Mutating a nanobody against the sulfurtransferase TusA

An aspartate sits at the end of a strand near the N-terminus of TusA, a sulfurtransferase from Gammaproteobacteria. That strand and its surroundings were the site for a 125-residue nanobody.

Target sequence: MPDRILDASGLHCPMPLLKTKLELNGMSPGQELEVIATDAGSARDIPAFLKLSSHELMSSSEADGCYHFVIRCGQR

Starting nanobody: QVQLVESGGGLVQAGGSLRLSCAASGRTSSDLSTGWFRQAPGKEREFVAAISSPSGRTYYADSVKGRFTISRDNAKNTVYLQMNSLKPEDTAVYYCAASANKGIVPYRESDADYWGQGTQVTVSS

In silico complex, binder last:
């Protein structure tokens, strides 16, 4: 199970990404964050941000209009 | 702020059912993700189930999956925990909890800012 779960459903770009960044900044390396989003732009932007960061996308899925991400917090 | 009041606890035989209620007052419960925790004598408080807001996704501890169901009635500002196929090891004080940080699901104690006073559930063999 993740260390923290953020439900960002109903929020539009850029809010899900910004909240994801905020939560990751308050977490320790190796901890996992689950993010729920419903915005298609966020489903693109969150993985794109992670590629440029030390954080790792552990899983990504979509069901019933909801996007799920599990993110492992990286080193600073 | 937000007050949480649990009800529905009691004594039940193994294999029986109970439904716990967590009534929230103050701000609407639709703004807060809500969770249930339990503490047996001599043990640390442990996660049982949670429901996220606004998506309504549900989370369960492995020990209760398939037996317990969490649900929400926004009109009544109430979250329910339906407990079926109860076992003696389910005996504990059950607490509802919520986070002040919208969107954060209180599945760890550190994520919960508001707590109820608890309701006792006793499952006899």

All structures and effects here came from computer prediction, with no experiment to confirm them. Numbering runs sequentially along each chain and follows no antibody scheme. Each mutant was built on and compared with the best design so far, which I call the template.

1. S52K and Y59V changed CDR2, where Ser52 hydrogen-bonded to target Asp7, and Tyr59 lay against target Ile5 and hydrogen-bonded to target Glu34. The mutant was predicted to perform far worse than the template. It had no reliable placement on TusA. Lysine may have been too long for the serine's space, and valine could not replace the tyrosine's hydroxyl.

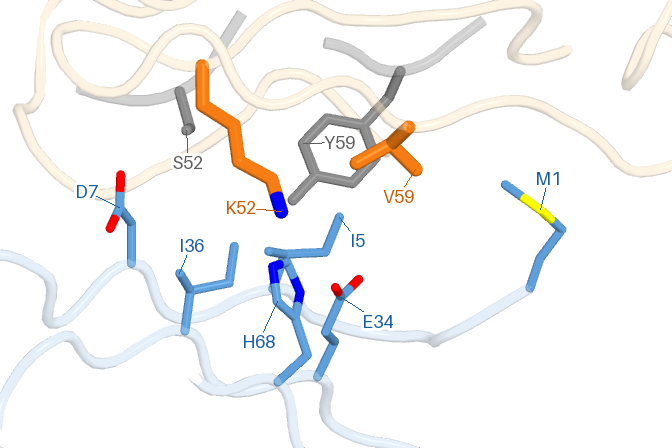
S52K and Y59V near target Ile5, Asp7 and Glu34, with old side chains gray, new ones orange and target residues blue. These views use one predicted model apiece and draw its polar contacts as dashes; the discussion ignores those that don't recur across predictions.

2. S52R replaced the same serine, while R57L removed a CDR2 arginine that contacted target Ile36 and hydrogen-bonded to target His68. What the pair did, basically, was reduce predicted binding. The docking was again uncertain, though it seems that a positive charge aimed at target Asp7 was not enough.

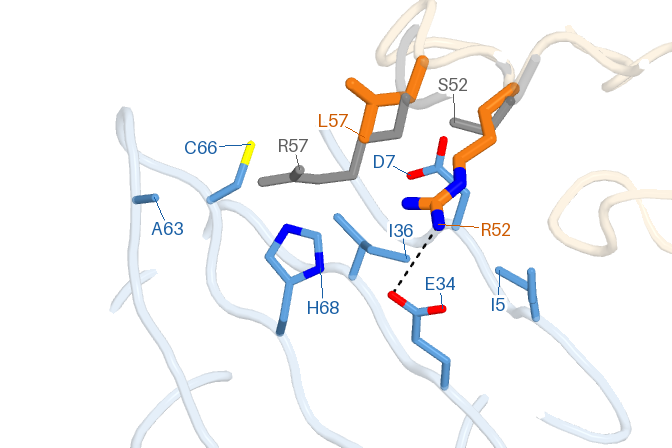
S52R and R57L with target Asp7, Ile36 and His68.

3. G56P, Y59N and G103I came together. Gly56 in CDR2 only grazed target Asp7, Tyr59 bridged target Ile5 and Glu34, and Gly103 in CDR3 made a backbone-to-backbone hydrogen bond with Asp7. The calculation suggested much poorer binding. No dependable pose emerged. Proline and branched isoleucine both restrict the backbone and might have strained the loops, but losing the tyrosine could also explain it.

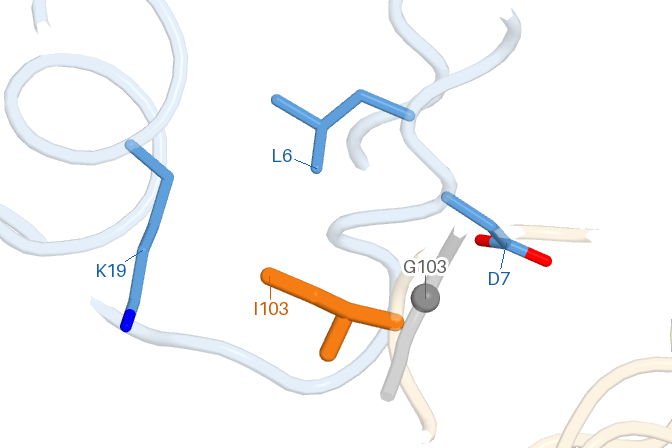
G103I beside target Leu6, Asp7 and Lys19.

4. G103N and Y107R altered CDR3. Gly103 had its backbone bond to target Asp7, while Tyr107 covered target Met1 through Ile5 and hydrogen-bonded to the backbone of Pro2 and Asp3. This one was a keeper, with far better predicted binding, and became the template. Asn103 retained the backbone pairing and added a hydrogen bond to the Asp7 main chain, whereas Arg107 touched only target Met1. Nearby, the binder's Pro54 met Asp7 and its Arg108 bonded to the Asp3 backbone, though its Ile104 left target Arg4. Firmer pairing along the strand may have helped, but neither mutation was tested alone.

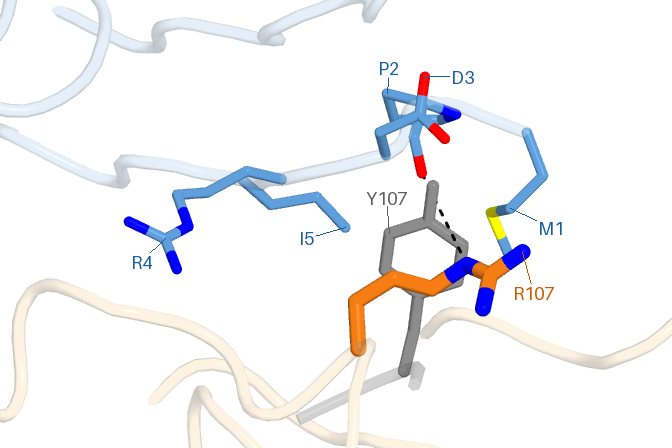
Y107R alongside target Met1 through Ile5.

5. S55T, Y59L and D111N replaced the CDR2 serine hydrogen-bonded to target Asp7, the tyrosine now touching target Met1, Ile5 and Glu34, and a CDR3 aspartate salt-bridged to target Arg4. Predicted binding was worse than the template's. Thr55 and Leu59 hardly reached the target, and Asn111 bonded to the target's Asp3 backbone instead. The binder's Arg57 found Asp7 and Ser9, apparently without making up for the losses.

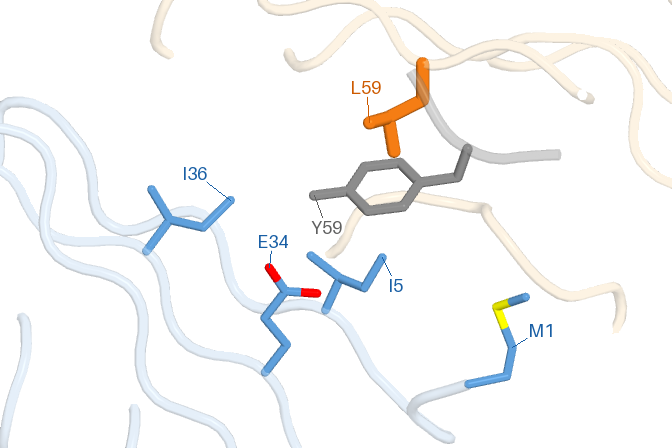
Y59L with target Met1, Ile5, Glu34 and Ile36.

6. S55R and R57V changed Ser55, a partner of target Asp7, and Arg57, which in this template salt-bridged to target Glu34 besides contacting Ile36 and His68. Against TusA, the mutant was expected to perform far worse. Arg55 lay against target Ser9, Thr38 and Cys66, and Val57 kept only Ile36. Polar bonds had been traded for simple contact, probably a poor exchange here.

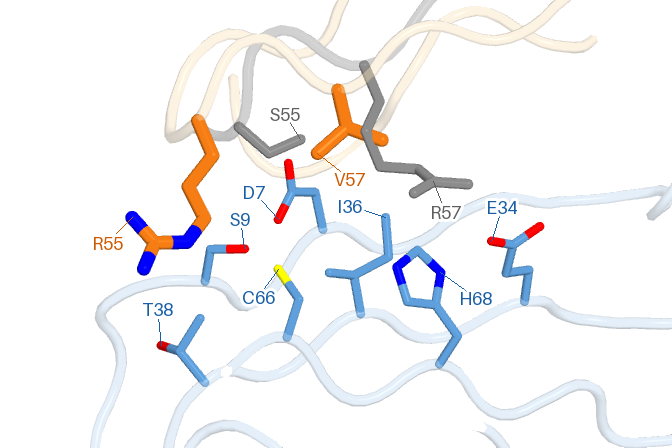
S55R and R57V among target Asp7, Ser9, Glu34, Ile36, Thr38, Cys66 and His68.

7. Y59S and S110R replaced the tyrosine spanning target Met1, Ile5 and Glu34, and a CDR3 serine that brushed target Arg4. Their net effect was to cut predicted binding sharply. Ser59 made no lasting contact, and Arg110 still only brushed Arg4. Serine's hydroxyl presumably needed the ring's reach, and another positive charge near Arg4 was unlikely to help.

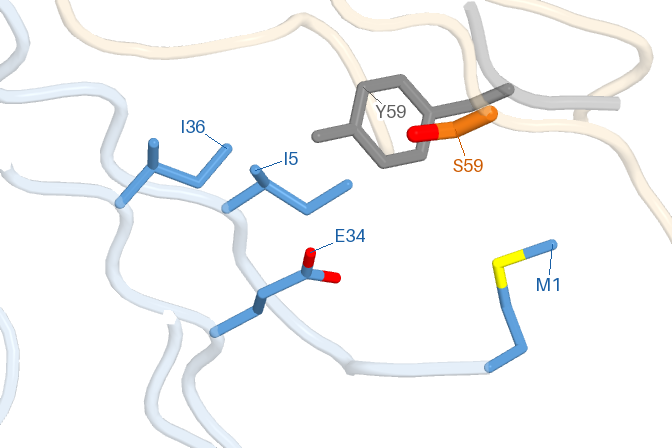
Y59S facing target Met1, Ile5, Glu34 and Ile36.

8. R57Y and R108F swapped two arginines for aromatics. Arg57 had engaged target Glu34, Ile36 and His68, and Arg108 in CDR3 had bonded to the target's Asp3 backbone. Modelling pointed to much poorer binding. Tyr57 kept Ile36 and His68 and reached Cys66, but lost the salt bridge, while Phe108 rested on target Pro2 and Asp3 without a hydrogen bond. Despite new CDR3 bonds to target Lys19 and Glu23, removing two positive charges near acidic residues may have cost more.

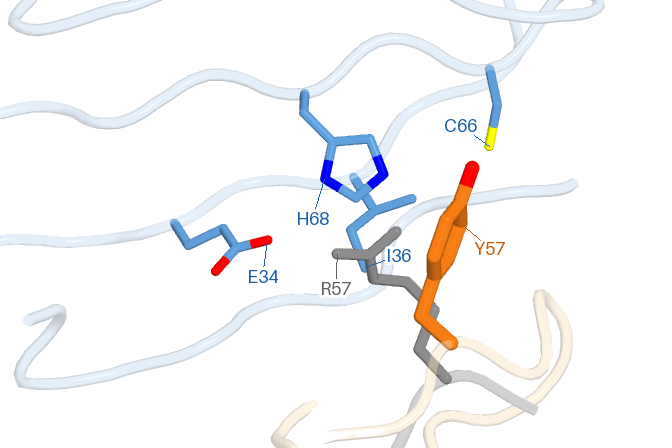
R57Y with target Glu34, Ile36, Cys66 and His68.

9. Y59R and I104P replaced the tyrosine bonded to target Glu34 and a CDR3 isoleucine resting against Glu23 on the target's helix. This was one to drop, as predicted binding was far worse. Its position on TusA was unresolved. Proline could have distorted the stretch that paired with the target strand, although Y59R may have contributed too.

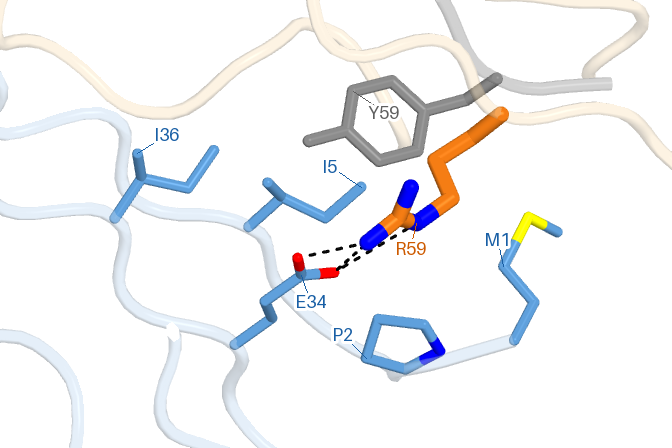
Y59R near target Met1, Ile5 and Glu34.

10. S55G, R57K and S110G altered the serine on target Asp7, the arginine on target Glu34, Ile36 and His68, and the serine skimming target Arg4. Computed binding fell far below the template's. Gly55 kept only its backbone bond to Asp7, Lys57 just grazed Asp7 and Cys66, and Gly110 had no stable contact. Lysine preserved the charge without the interactions, suggesting that arginine's reach and broad tip mattered.

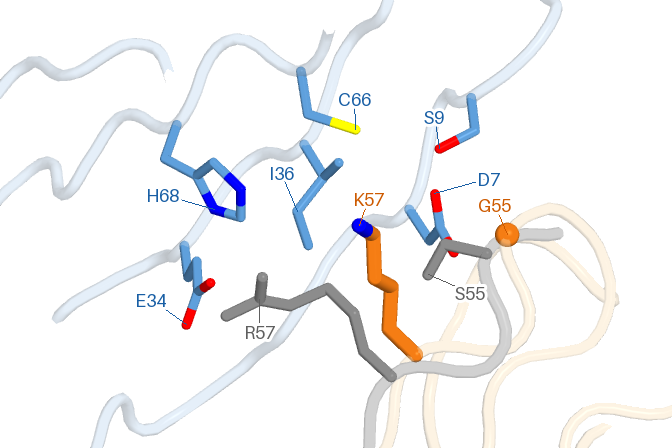
R57K and S55G near target Asp7, Glu34, Ile36, Cys66 and His68.

11. P54N, I104T and R107L changed residues lying against target Asp7, Glu23 and Met1, respectively. The mutant was predicted to do far worse against the target. Asn54 bonded to the Asp7 backbone and Leu107 touched target Met1 and Ile5, but Thr104 made only glancing contact, and the binder's Asp111 lost its salt bridge to target Arg4. The smaller, polar threonine may have filled the space beside the helix poorly.

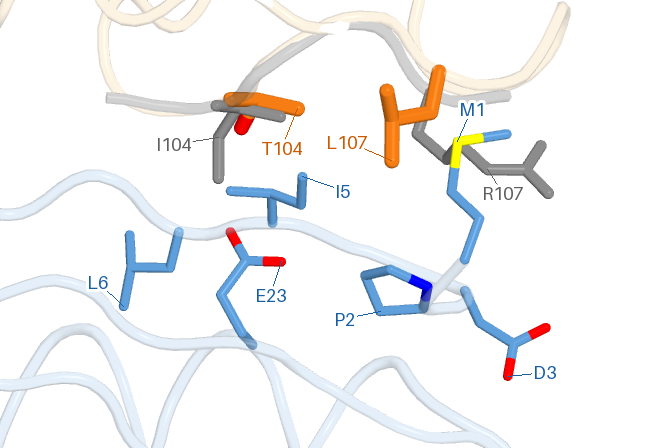
R107L and I104T with target Met1, Ile5 and Glu23.

12. Y59M and V105S involved two residues touching target Ile5. Tyr59 also bonded to target Glu34, and Val105 in CDR3 paired its backbone with Ile5. What they did was greatly weaken predicted binding. Met59 contacted target Met1, Pro2 and Ile5 but lost Glu34, while Ser105 kept both the pairing and the contact. The missing tyrosine hydroxyl and thinner nonpolar cover over Ile5 were both plausible causes.

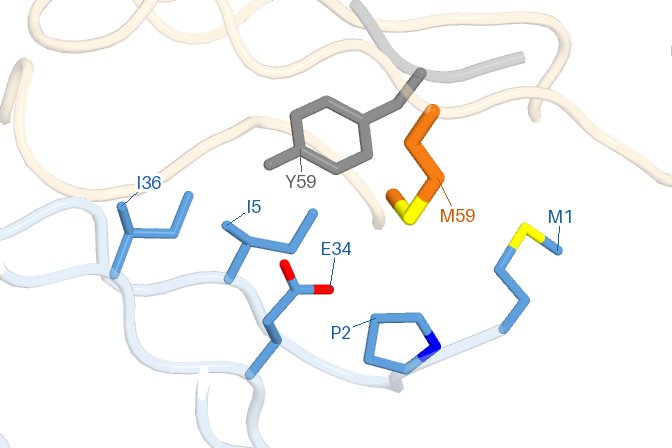
Y59M with target Met1, Pro2, Ile5 and Glu34.

13. R57S and R108Y replaced the arginine on target Glu34, Ile36 and His68 and the one on target Asp3. The prediction indicated poorer binding. Tyr108 still hydrogen-bonded to Asp3, but Ser57 scarcely reached Ile36 and His68. Lost reach at 57 and lost positive charge at both positions were the likely costs.

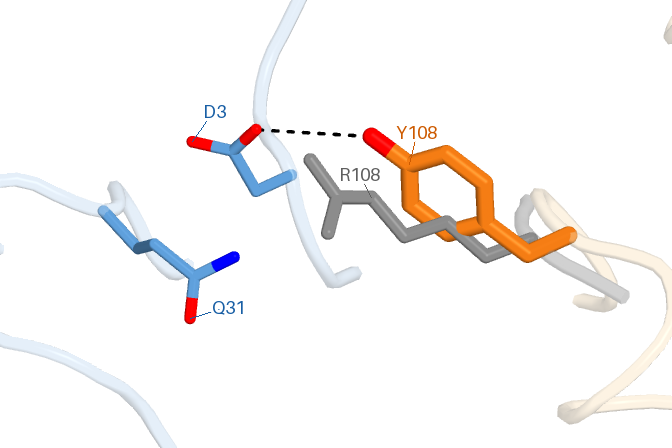
R108Y near target Asp3 and Gln31.

14. S55H, Y59K and R108K changed the hydrogen-bond partners of target Asp7, Glu34 and Asp3, respectively. This mutant was dropped for weaker predicted binding. Lys59 kept target Ile5 and salt-bridged to Glu34, and Lys108 salt-bridged to Asp3, but His55 left Asp7 for target Ser9. The new charge pairs apparently did not repay the loss of the serine's bonds and the tyrosine's ring.

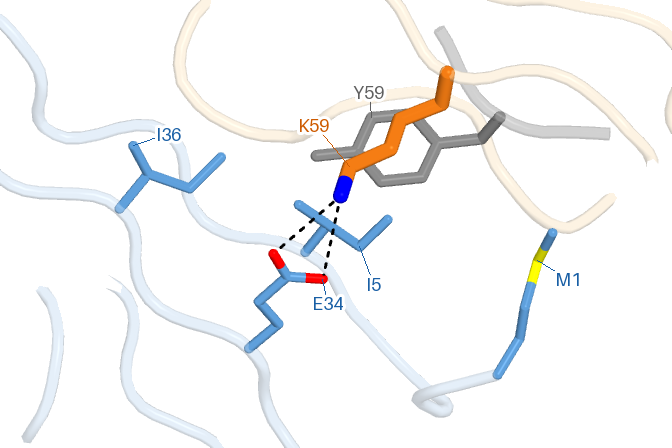
Y59K with target Met1, Ile5, Glu34 and Ile36.

15. S53A and N101D replaced a CDR2 serine with no regular target contact and a CDR3 asparagine at the fringe of target Lys19. Predicted binding was better than the template's, so both were carried forward. Ala53 stayed off the target, while Asp101 formed a salt bridge with Lys19. That charge pair was the likeliest reason, though an indirect effect of the alanine could not be excluded.

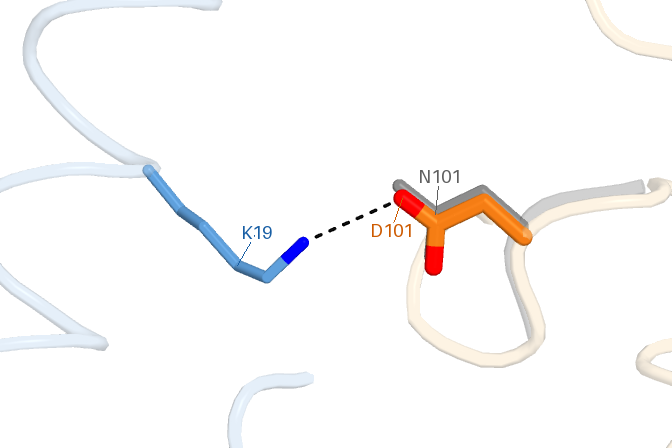
N101D beside target Lys19.

16. S52T and R107Q altered the serine bonded to target Asp7 and the arginine that now touched target Met1 and Ile5 and bonded to the Pro2 backbone. The mutant was predicted to perform far worse than the template. Thr52 and Gln107 preserved those contacts, and Gln107 added a bond to the target's Asp3 backbone, so the contacts did not explain it. Crowding by threonine's methyl or the loss of arginine's charge might have been responsible.

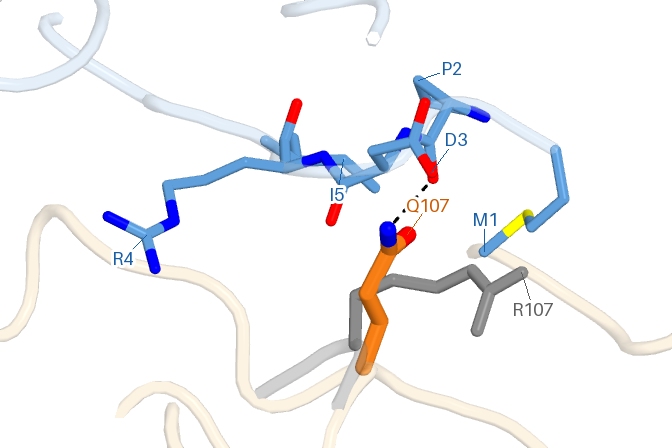
R107Q alongside target Met1 through Ile5.

17. S29A in CDR1, with E109P and S110E in CDR3, changed three residues that had no consistent target contact. What they did was boost predicted binding, making this the new template. None of the new residues engaged TusA steadily. The binder's Ser55 regained a backbone bond to target Asp7, while its Asp111 lost target Arg4. Proline may have stiffened CDR3, but the contacts offered no clear explanation.

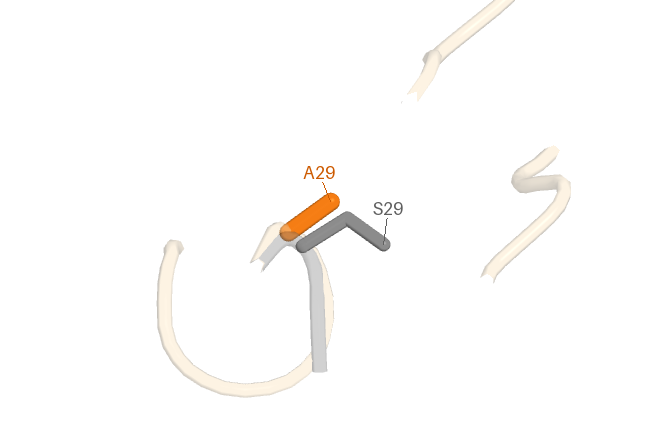
S29A, with no target residue close enough to be drawn.

That last template was the best overall. It carried S29A, S53A, N101D, G103N, Y107R, E109P and S110E, had a confidently modelled interface, and was predicted to bind far better than the starting nanobody.

Final sequence: QVQLVESGGGLVQAGGSLRLSCAASGRTASDLSTGWFRQAPGKEREFVAAISAPSGRTYYADSVKGRFTISRDNAKNTVYLQMNSLKPEDTAVYYCAASADKNIVPRRPEDADYWGQGTQVTVSS

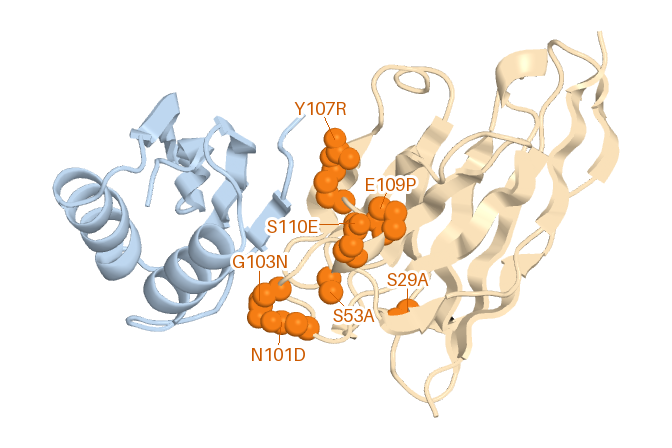
The final complex, with TusA pale blue, the nanobody pale orange and side chains that differ from the start as orange spheres.

For this target, the predictions favored a binder that paired CDR3 with the N-terminal strand, Asn103 against target Asp7 and Val105 against target Ile5. They favored small hydroxyl side chains, Ser52 and Ser55, around Asp7, and Tyr59 to cover target Met1 and Ile5 while bonding to Glu34. The best design also had long, basic Arg57 over target Ile36, Arg107 and Arg108 by the target's N-terminus, nonpolar Ile104 against target Glu23, and acidic Asp101 opposite target Lys19.

The predictions argued against enlarging either of those serines, replacing Tyr59 or any of the three arginines, shrinking Ile104 or Val105, and putting proline at 56 or 104. Extra contacts or salt bridges did not guarantee a predicted gain. Since every mutant combined mutations, these preferences remain inferences about individual positions.